The starting design is an antibody Fv, a paired heavy and light variable domain, that sits on a mostly helical patch of an archaeal Cas2, a CRISPR-associated endoribonuclease. Nothing here has been measured: every structure and every effect on binding is a prediction.

The target sequence: MRRKYLVSYDITDQKRLGQIYKKMKGYGDALQYSVFICDLSDKEKIIMISELSHILNHSEDSVLIFDLGNSSSKYQDKIMSIGKVKKFEDRGAIII

The starting design: VH: QVQLVQSGAEVKKPGASVKVSCKASGYTFTSGLINWVRQAPGQGLEWMGLIYPKRGFTNYAQKLQGRVTMTTDTSTSTAYMELRSLRSDDTAVYYCAREYDDEGLDYWGQGTLVTVSS VL: DIQMTQSPSSLSASVGDRVTITCKASQNIIDYFGWYQQKPGKAPKRLIYSASTLASGVPSRFSGSGSGTEFTLTISNLQPEDFATYYCQQDLGLTSTFGQGTKLEIK

A model of the two together, with the target as the first chain:
Amino acid sequence: MRRKYLVSYDITDQKRLGQIYKKMKGYGDALQYSVFICDLSDKEKIIMISELSHILNHSEDSVLIFDLGNSSSKYQDKIMSIGKVKKFEDRGAIII
Amino acid sequence: QVQLVQSGAEVKKPGASVKVSCKASGYTFTSGLINWVRQAPGQGLEWMGLIYPKRGFTNYAQKLQGRVTMTTDTSTSTAYMELRSLRSDDTAVYYCAREYDDEGLDYWGQGTLVTVSS
Amino acid sequence: DIQMTQSPSSLSASVGDRVTITCKASQNIIDYFGWYQQKPGKAPKRLIYSASTLASGVPSRFSGSGSGTEFTLTISNLQPEDFATYYCQQDLGLTSTFGQGTKLEIK
Repeated sequence: MRRKYLVSYDITDQKRLGQIYKKMKGYGDALQYSVFICDLSDKEKIIMISELSHILNHSEDSVLIFDLGNSSSKYQDKIMSIGKVKKFEDRGAIII
Repeated sequence: QVQLVQSGAEVKKPGASVKVSCKASGYTFTSGLINWVRQAPGQGLEWMGLIYPKRGFTNYAQKLQGRVTMTTDTSTSTAYMELRSLRSDDTAVYYCAREYDDEGLDYWGQGTLVTVSS
Repeated sequence: DIQMTQSPSSLSASVGDRVTITCKASQNIIDYFGWYQQKPGKAPKRLIYSASTLASGVPSRFSGSGSGTEFTLTISNLQPEDFATYYCQQDLGLTSTFGQGTKLEIK
């Protein structure tokens, strides 16, 4: 079944940060600088984790994946925003 | 209508290679996975591997690792399976099958008979 | 690799009978499991996915049950078109394994 995932990462190296961002653009949409929303099947999630794991420095970097539930649910109902949230499209062009 | 149409039957000699094609239509090719499954005459189904066209990611059955390569051409919505160093026990019907949304193998190609004989 | 042991290998039954086919996994696969039907000369057809969910267009006389390591396909009120070979499949993670199959023959 497809589910919504919130993916947040903290990458210490600028080159790895750019590589992780490029991979995440293939799996979902940016909500913030290093926060993505993804609509994935179980196998797609496992594949994403495999690809990220090949890039990460496992002693320095971290990735958190939050399961927001069924893809048919509106993920926005689970997210309260404060301040500006509309920078994500520009982020793809400016990052790194 | 989801449809997977495979290339025609092939006869090969031991040591040769074969490349079977699987053209998908009726859905977004990058939205799911393609699995390859073979069946020797009178035998059961044997999973060979999968490919995720969106990323080019592959995973193969351990038994076939080193002999099989799965690829896709997303511009033509076509998946390929190549099996190298053929042996007589590779004689089988080869199927491609779509996997969508973790719901198993919902659509199958018609099968491609590959005969390996000396 | 996860082994799938299917039983029985074959059985004979009459139209109207109720039959069961079982499949055991060598480890816990939760519900990443399906049942497929194959008639001679044709590609397999999905019957059940996620252990118990009936695929679209499959008659309600087919049912699946189980989770973890043991799974059962039940066919009630057998029809002539149900005489075929049945395969179970695990698809936990990025690998998959089929059972060896069960040939259901008309008595």

Numbering runs sequentially along each chain, without an antibody numbering scheme. The target's K43 lies at the center of the site, forming a salt bridge with heavy E99 and resting against heavy L33. Heavy D101 and D102, in CDR-H3, hydrogen-bond to the target's backbone at its N-terminus and around D42. Heavy Y52, heavy F57 and light L94 gather around the target's I47, while heavy R55 pairs with the target's E51.

Do heavy K54I and light T95P make this binder stickier in the prediction? No, much less sticky. Heavy K54 only grazes the target's G26 and Y27, and light T95 its K43. The mutant cannot be placed reliably, so there are no new contacts to read. Proline restricts the backbone and may distort CDR-L3, though either mutation could be responsible.

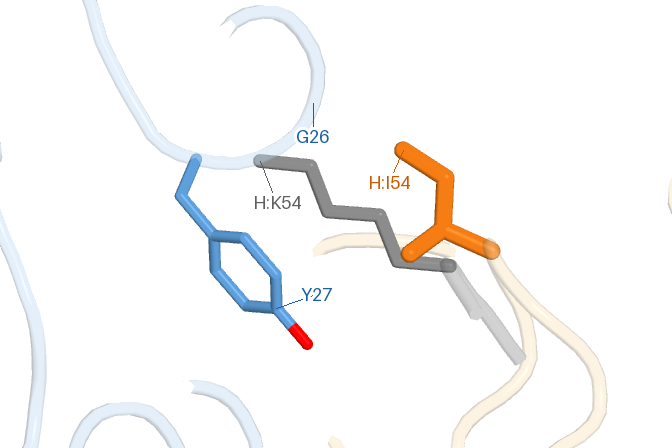
Heavy K54I, laid onto the earlier pose near the target's G26 and Y27, with the old side chain gray, the new one orange and target residues blue. Throughout, dashed lines are the polar contacts of just the one model drawn; the text follows the consensus of the predictions, so the two can differ.

Is a gain, a loss or no change expected from heavy F57I and heavy D101E? A loss. Heavy I57 still lies against the target's I47 and now touches E51. Heavy E101 keeps the backbone-to-backbone hydrogen bond with the target's M1, but loses the packing against M1 and the hydrogen bond to R2's backbone. The longer acid may fit the N-terminus less well, or the aromatic ring may be missed.

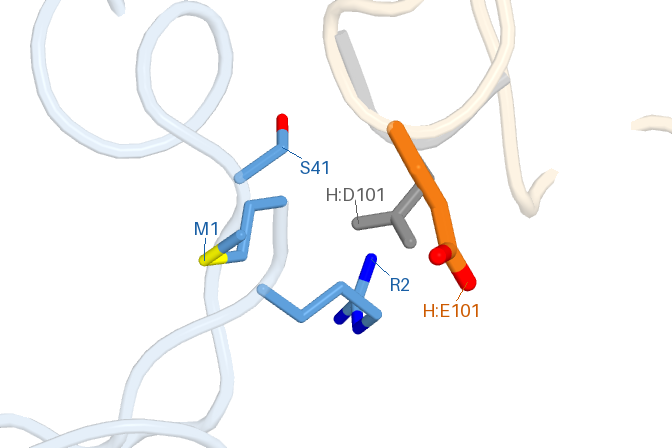
Heavy D101E with the target's M1, R2 and S41.

Do heavy S31E and heavy R55K hurt or help predicted binding? They hurt. Heavy E31, like the serine, only brushes the target's R2 and E44. Heavy K55 keeps the contact with the target's Y27 and the salt bridge to E51, and avoids arginine's close approach to the positive K23. Elsewhere, heavy Y52 and D101 lose hydrogen bonds while heavy G32 and Y100 gain them, leaving no clear cause.

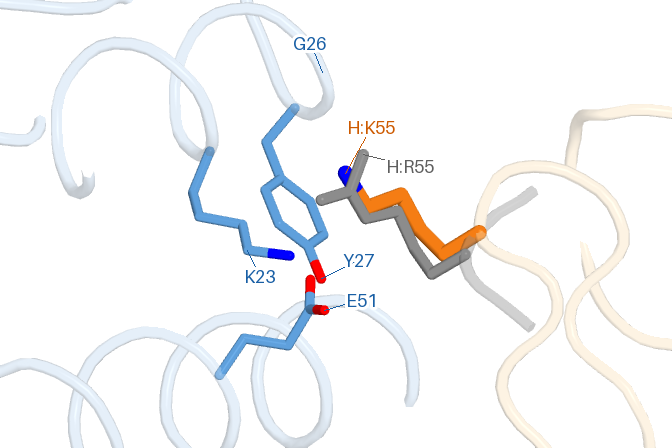
Heavy R55K with the target's K23, G26, Y27 and E51.

Does the binder come out stickier in the model with heavy F57M and light T95D? No, less sticky. Heavy M57 still covers the target's I47, but light D95 has no lasting contact. Heavy D101 gains a salt bridge to the target's R2 while loosening its hold on M1 and R2's backbone. Both replacements of heavy F57 have accompanied losses, hinting that a flat ring suits this surface, although neither came alone.

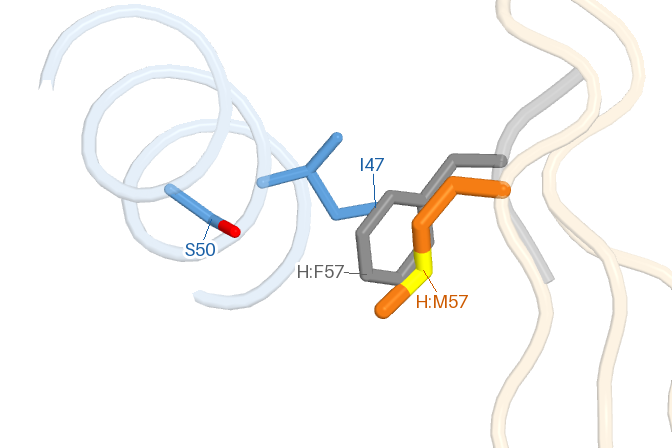
Heavy F57M with the target's I47 and S50.

Should we expect a gain, a loss or no change from heavy D101F and light L94Y? A large loss. Heavy D101 had held the target's M1 and R2, and light L94 had nestled against its I46 and I47. No trustworthy pose emerges for the mutant. Phenylalanine cannot supply aspartate's side-chain hydrogen bonding, and either new ring may be too bulky.

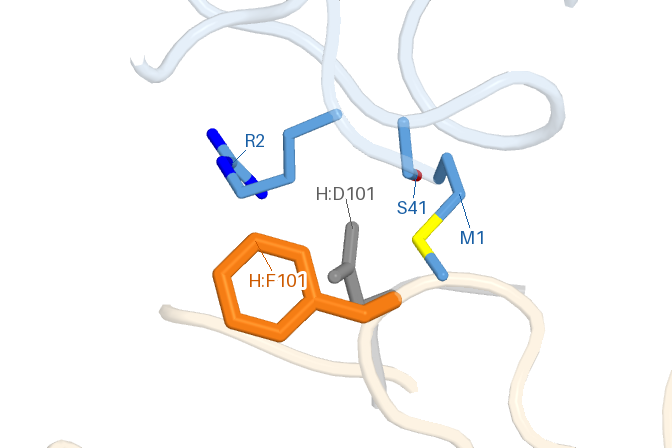
Heavy D101F, laid onto the earlier pose beside the target's M1, R2 and S41.

Are heavy E99D and light I30N predicted to hurt or help binding? They help, and this mutant becomes the working design. Heavy D99 keeps the packing and salt bridge with the target's K43, while light 30 makes no steady contact before or after. The shorter acid may let the loops settle differently: heavy G32's backbone now bonds to the target's E44, and heavy K54 engages Y27. Hydrogen bonds from heavy Y52, heavy D101 and light Y32 drop away, and neither mutation can be credited alone.

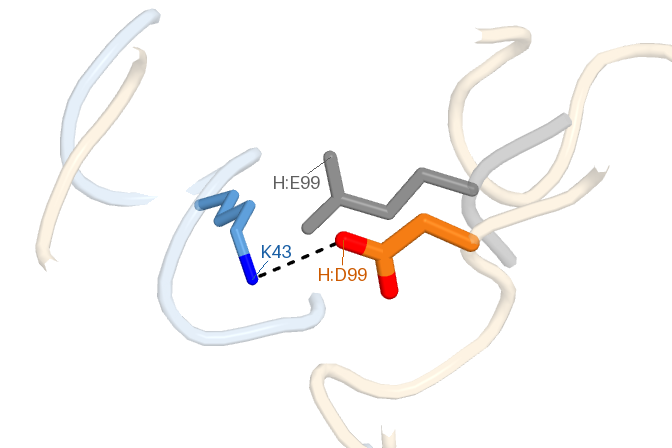
Heavy E99D with the target's K43.

Do heavy S31Q and heavy E103M make the working design stickier, as modelled? No, about equally sticky, so neither is kept. Both positions had hardly reached the target. Now heavy Q31 leans on the target's R2 and hydrogen-bonds to D39, and heavy M103 lies against M1. However, heavy D102 loses a salt bridge it makes with the target's K43 in the working design, which may cancel those gains at the rim.

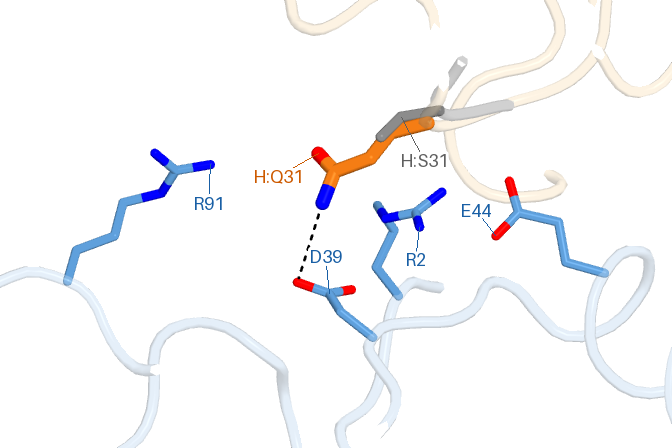
Heavy S31Q with the target's R2, D39, E44 and R91.

Is the computed result of heavy Y100F and heavy D102E a gain, a loss or no change? A large loss. Heavy F100 meets the target's R2 just as tyrosine did. Heavy E102 stays against the target's S41 and D42, but loses the hydrogen bond to D42's backbone and the salt bridge with K43. That points to side-chain length as the likelier cause, since aspartate seems to place its carboxylate just where these groups can use it.

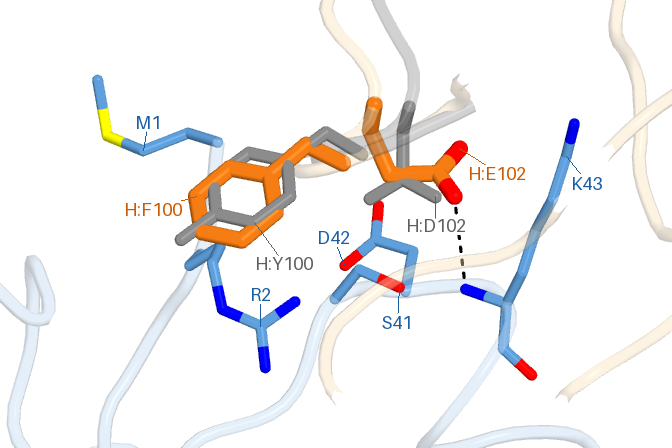
Heavy D102E and Y100F with the target's M1, R2, S41, D42 and K43.

Would heavy G32N and heavy D99E be expected to hurt or help binding? They hurt. Heavy N32 loses glycine's backbone hydrogen bond to the target's E44. Heavy E99 still pairs with the target's K43, but heavy K54 lets go of Y27, and hydrogen bonds from heavy Y52 and light Y32 return, much as in the starting design. This reversal fits a preference for aspartate at heavy 99, though losing glycine's flexibility could also matter.

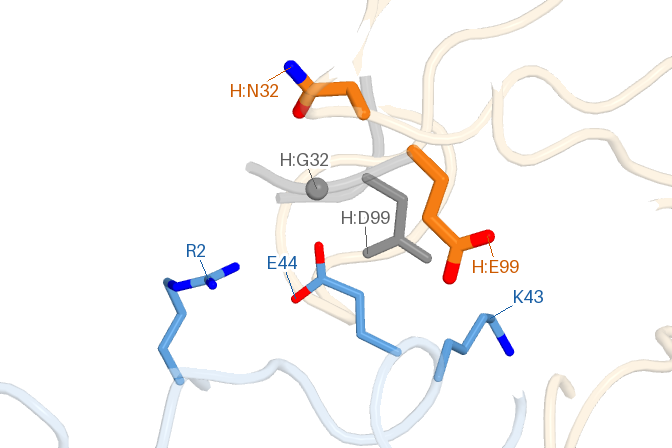
Heavy D99E and G32N with the target's R2, K43 and E44.

Are heavy L33I and heavy Y52F predicted to make the binder stickier? No, less sticky. Heavy I33 stays on the target's K43 and adds E44, while heavy F52 keeps the target's E44 and I47 and adds Y27. The extra packing does not explain a loss. Isoleucine's branching may fit poorly, or the tyrosine hydroxyl may matter even though it is not bonded to the target in the working design.

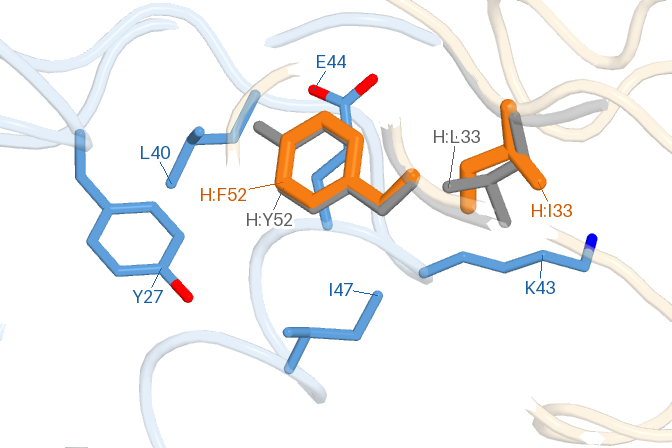
Heavy Y52F and L33I with the target's Y27, L40, K43, E44 and I47.

Does the prediction show a gain, a loss or no change from light G93Y and light L94I? A loss. Light Y93 settles on the target's I46, which glycine only skimmed, and light Y32 regains its hydrogen bond to the target's D42. But where light L94 spanned the target's K43, I46 and I47, isoleucine reaches only I47. Leucine's shape may cover this nonpolar patch better, or the new ring may crowd it.

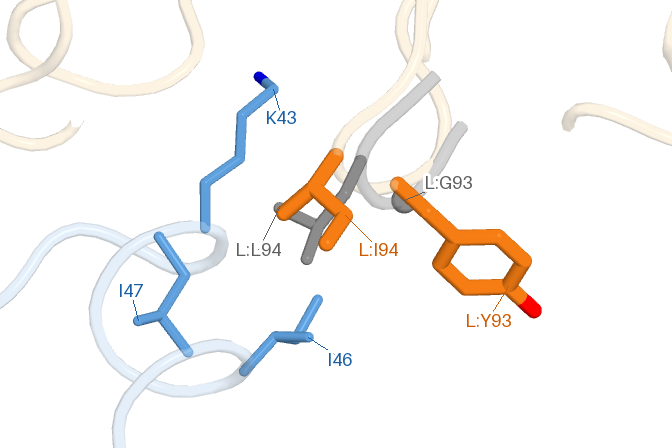
Light L94I and G93Y with the target's K43, I46 and I47.

Do heavy R55S and heavy Y100H hurt or help binding in the model? They help, and both join the working design. Heavy S55 trades arginine's salt bridge for a hydrogen bond to the same target residue, E51. It gives up packing on the target's G26 and Y27, but also removes a positive charge near K23.

Heavy H100 lets go of the target's R2, which now forms a salt bridge with heavy D101. Heavy Y52 regains its bond to the target's E44 and heavy F57 reaches E51, while heavy G32 and K54 release E44 and Y27. Lysine at heavy 55 also avoided K23 without bringing a gain, so serine's small size or the change at heavy 100 may matter more than relieving repulsion.

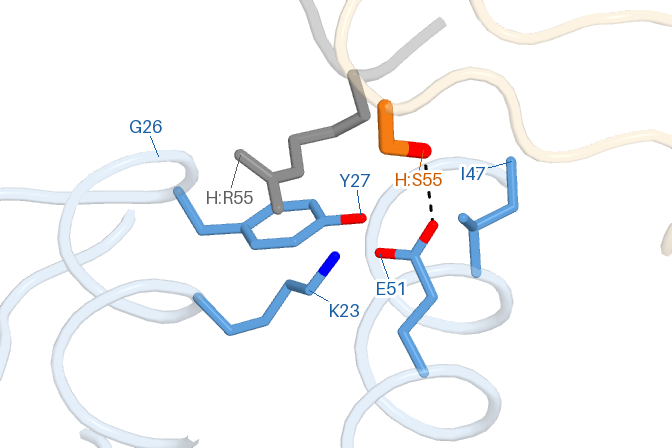
Heavy R55S with the target's K23, G26, Y27, I47 and E51.

Should heavy L33Q and heavy D102K make the binder stickier? No, it is predicted to be far less sticky. Heavy Q33 still rests on the target's K43. Heavy K102, however, abandons all of aspartate's contacts with the target's S41, D42 and K43, and merely grazes M1. The target's acidic D42 might seem to invite a lysine, but the backbone groups and K43 beside it appear to call for a short acid.

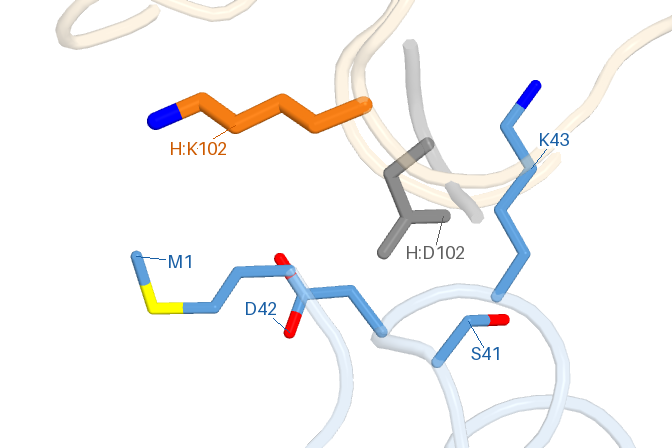
Heavy D102K with the target's M1, S41, D42 and K43.

Are heavy D99R and light Y32N modelled as a gain, a loss or no change? A large loss. Heavy R99 puts a positive charge beside the target's K43 where there was a salt bridge, and the bridges to K43 from heavy D102 and light D91 vanish too. Light N32 loses tyrosine's hydrogen bond to the target's D42. New backbone hydrogen bonds from light D91 and G93 to K43 apparently cannot make up for the disrupted acidic cluster.

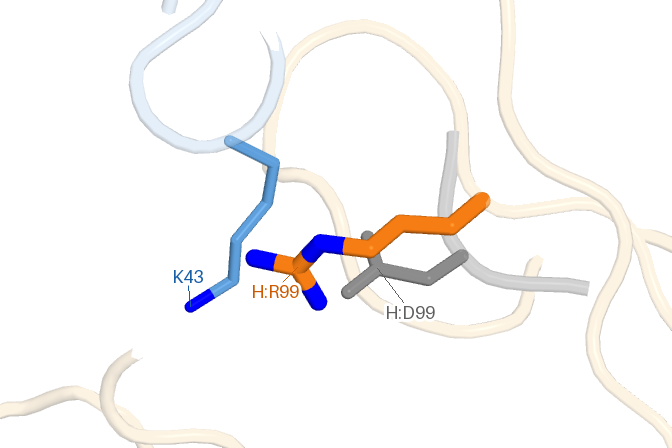
Heavy D99R with the target's K43.

Are heavy S31H and light G93F expected to hurt or help binding? They hurt. Heavy H31 presses on the target's R2 and D39, beyond serine's glancing contact, while light F93 hardly reaches the target. Heavy G32 and K54 recover bonds to the target's E44 and Y27, but heavy D101 loses its salt bridge to R2, heavy D99 its packing on K43, and heavy F57 its contact with E51. Added bulk at the rim may shift these better-placed residues.

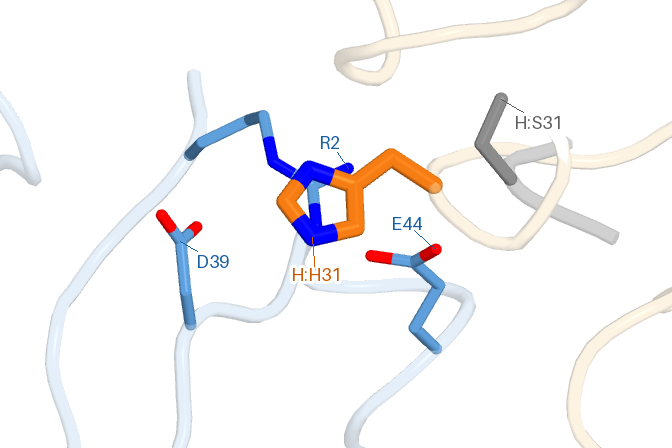
Heavy S31H with the target's R2, D39 and E44.

The best design overall carries heavy R55S, E99D and Y100H with light I30N. It is predicted to bind far better than the start, and its interface is modelled with confidence.

Its sequence: VH: QVQLVQSGAEVKKPGASVKVSCKASGYTFTSGLINWVRQAPGQGLEWMGLIYPKSGFTNYAQKLQGRVTMTTDTSTSTAYMELRSLRSDDTAVYYCARDHDDEGLDYWGQGTLVTVSS VL: DIQMTQSPSSLSASVGDRVTITCKASQNINDYFGWYQQKPGKAPKRLIYSASTLASGVPSRFSGSGSGTEFTLTISNLQPEDFATYYCQQDLGLTSTFGQGTKLEIK

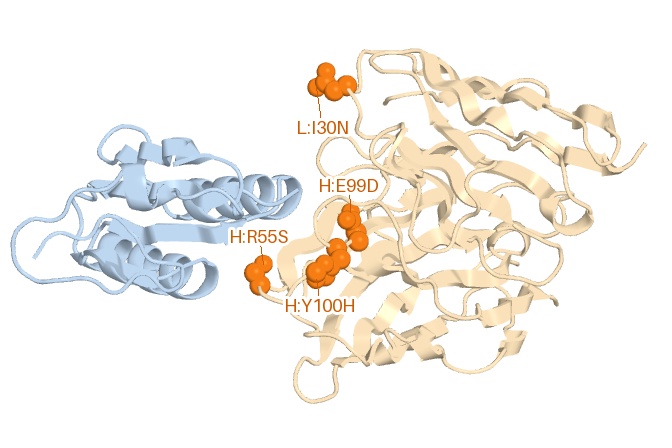
The whole final complex, with the target pale blue, the binder pale orange and side chains that differ from the start as orange spheres.

The predictions favor a binder that surrounds the target's K43 with short acids, at heavy 99, heavy 102 and light 91, with leucine alongside at heavy 33. Aspartate at heavy 102 also reaches the backbone of the target's D42 and K43, and another at heavy 101 holds the target's M1 and R2. Around the target's I46 and I47, the favored cover is leucine at light 94 and aromatic rings at heavy 52 and 57. Hydroxyls at heavy 52, heavy 55 and light 32 suit the target's acidic E44, E51 and D42, respectively.

The predictions disfavor positive charges facing the target's K43, longer acids in place of the CDR-H3 aspartates, and large rings at heavy 101 or light 93 and 94. Extra contacts at the rim bring no computed gain here. Because every mutant carries a pair of mutations, these preferences for individual positions remain inferences.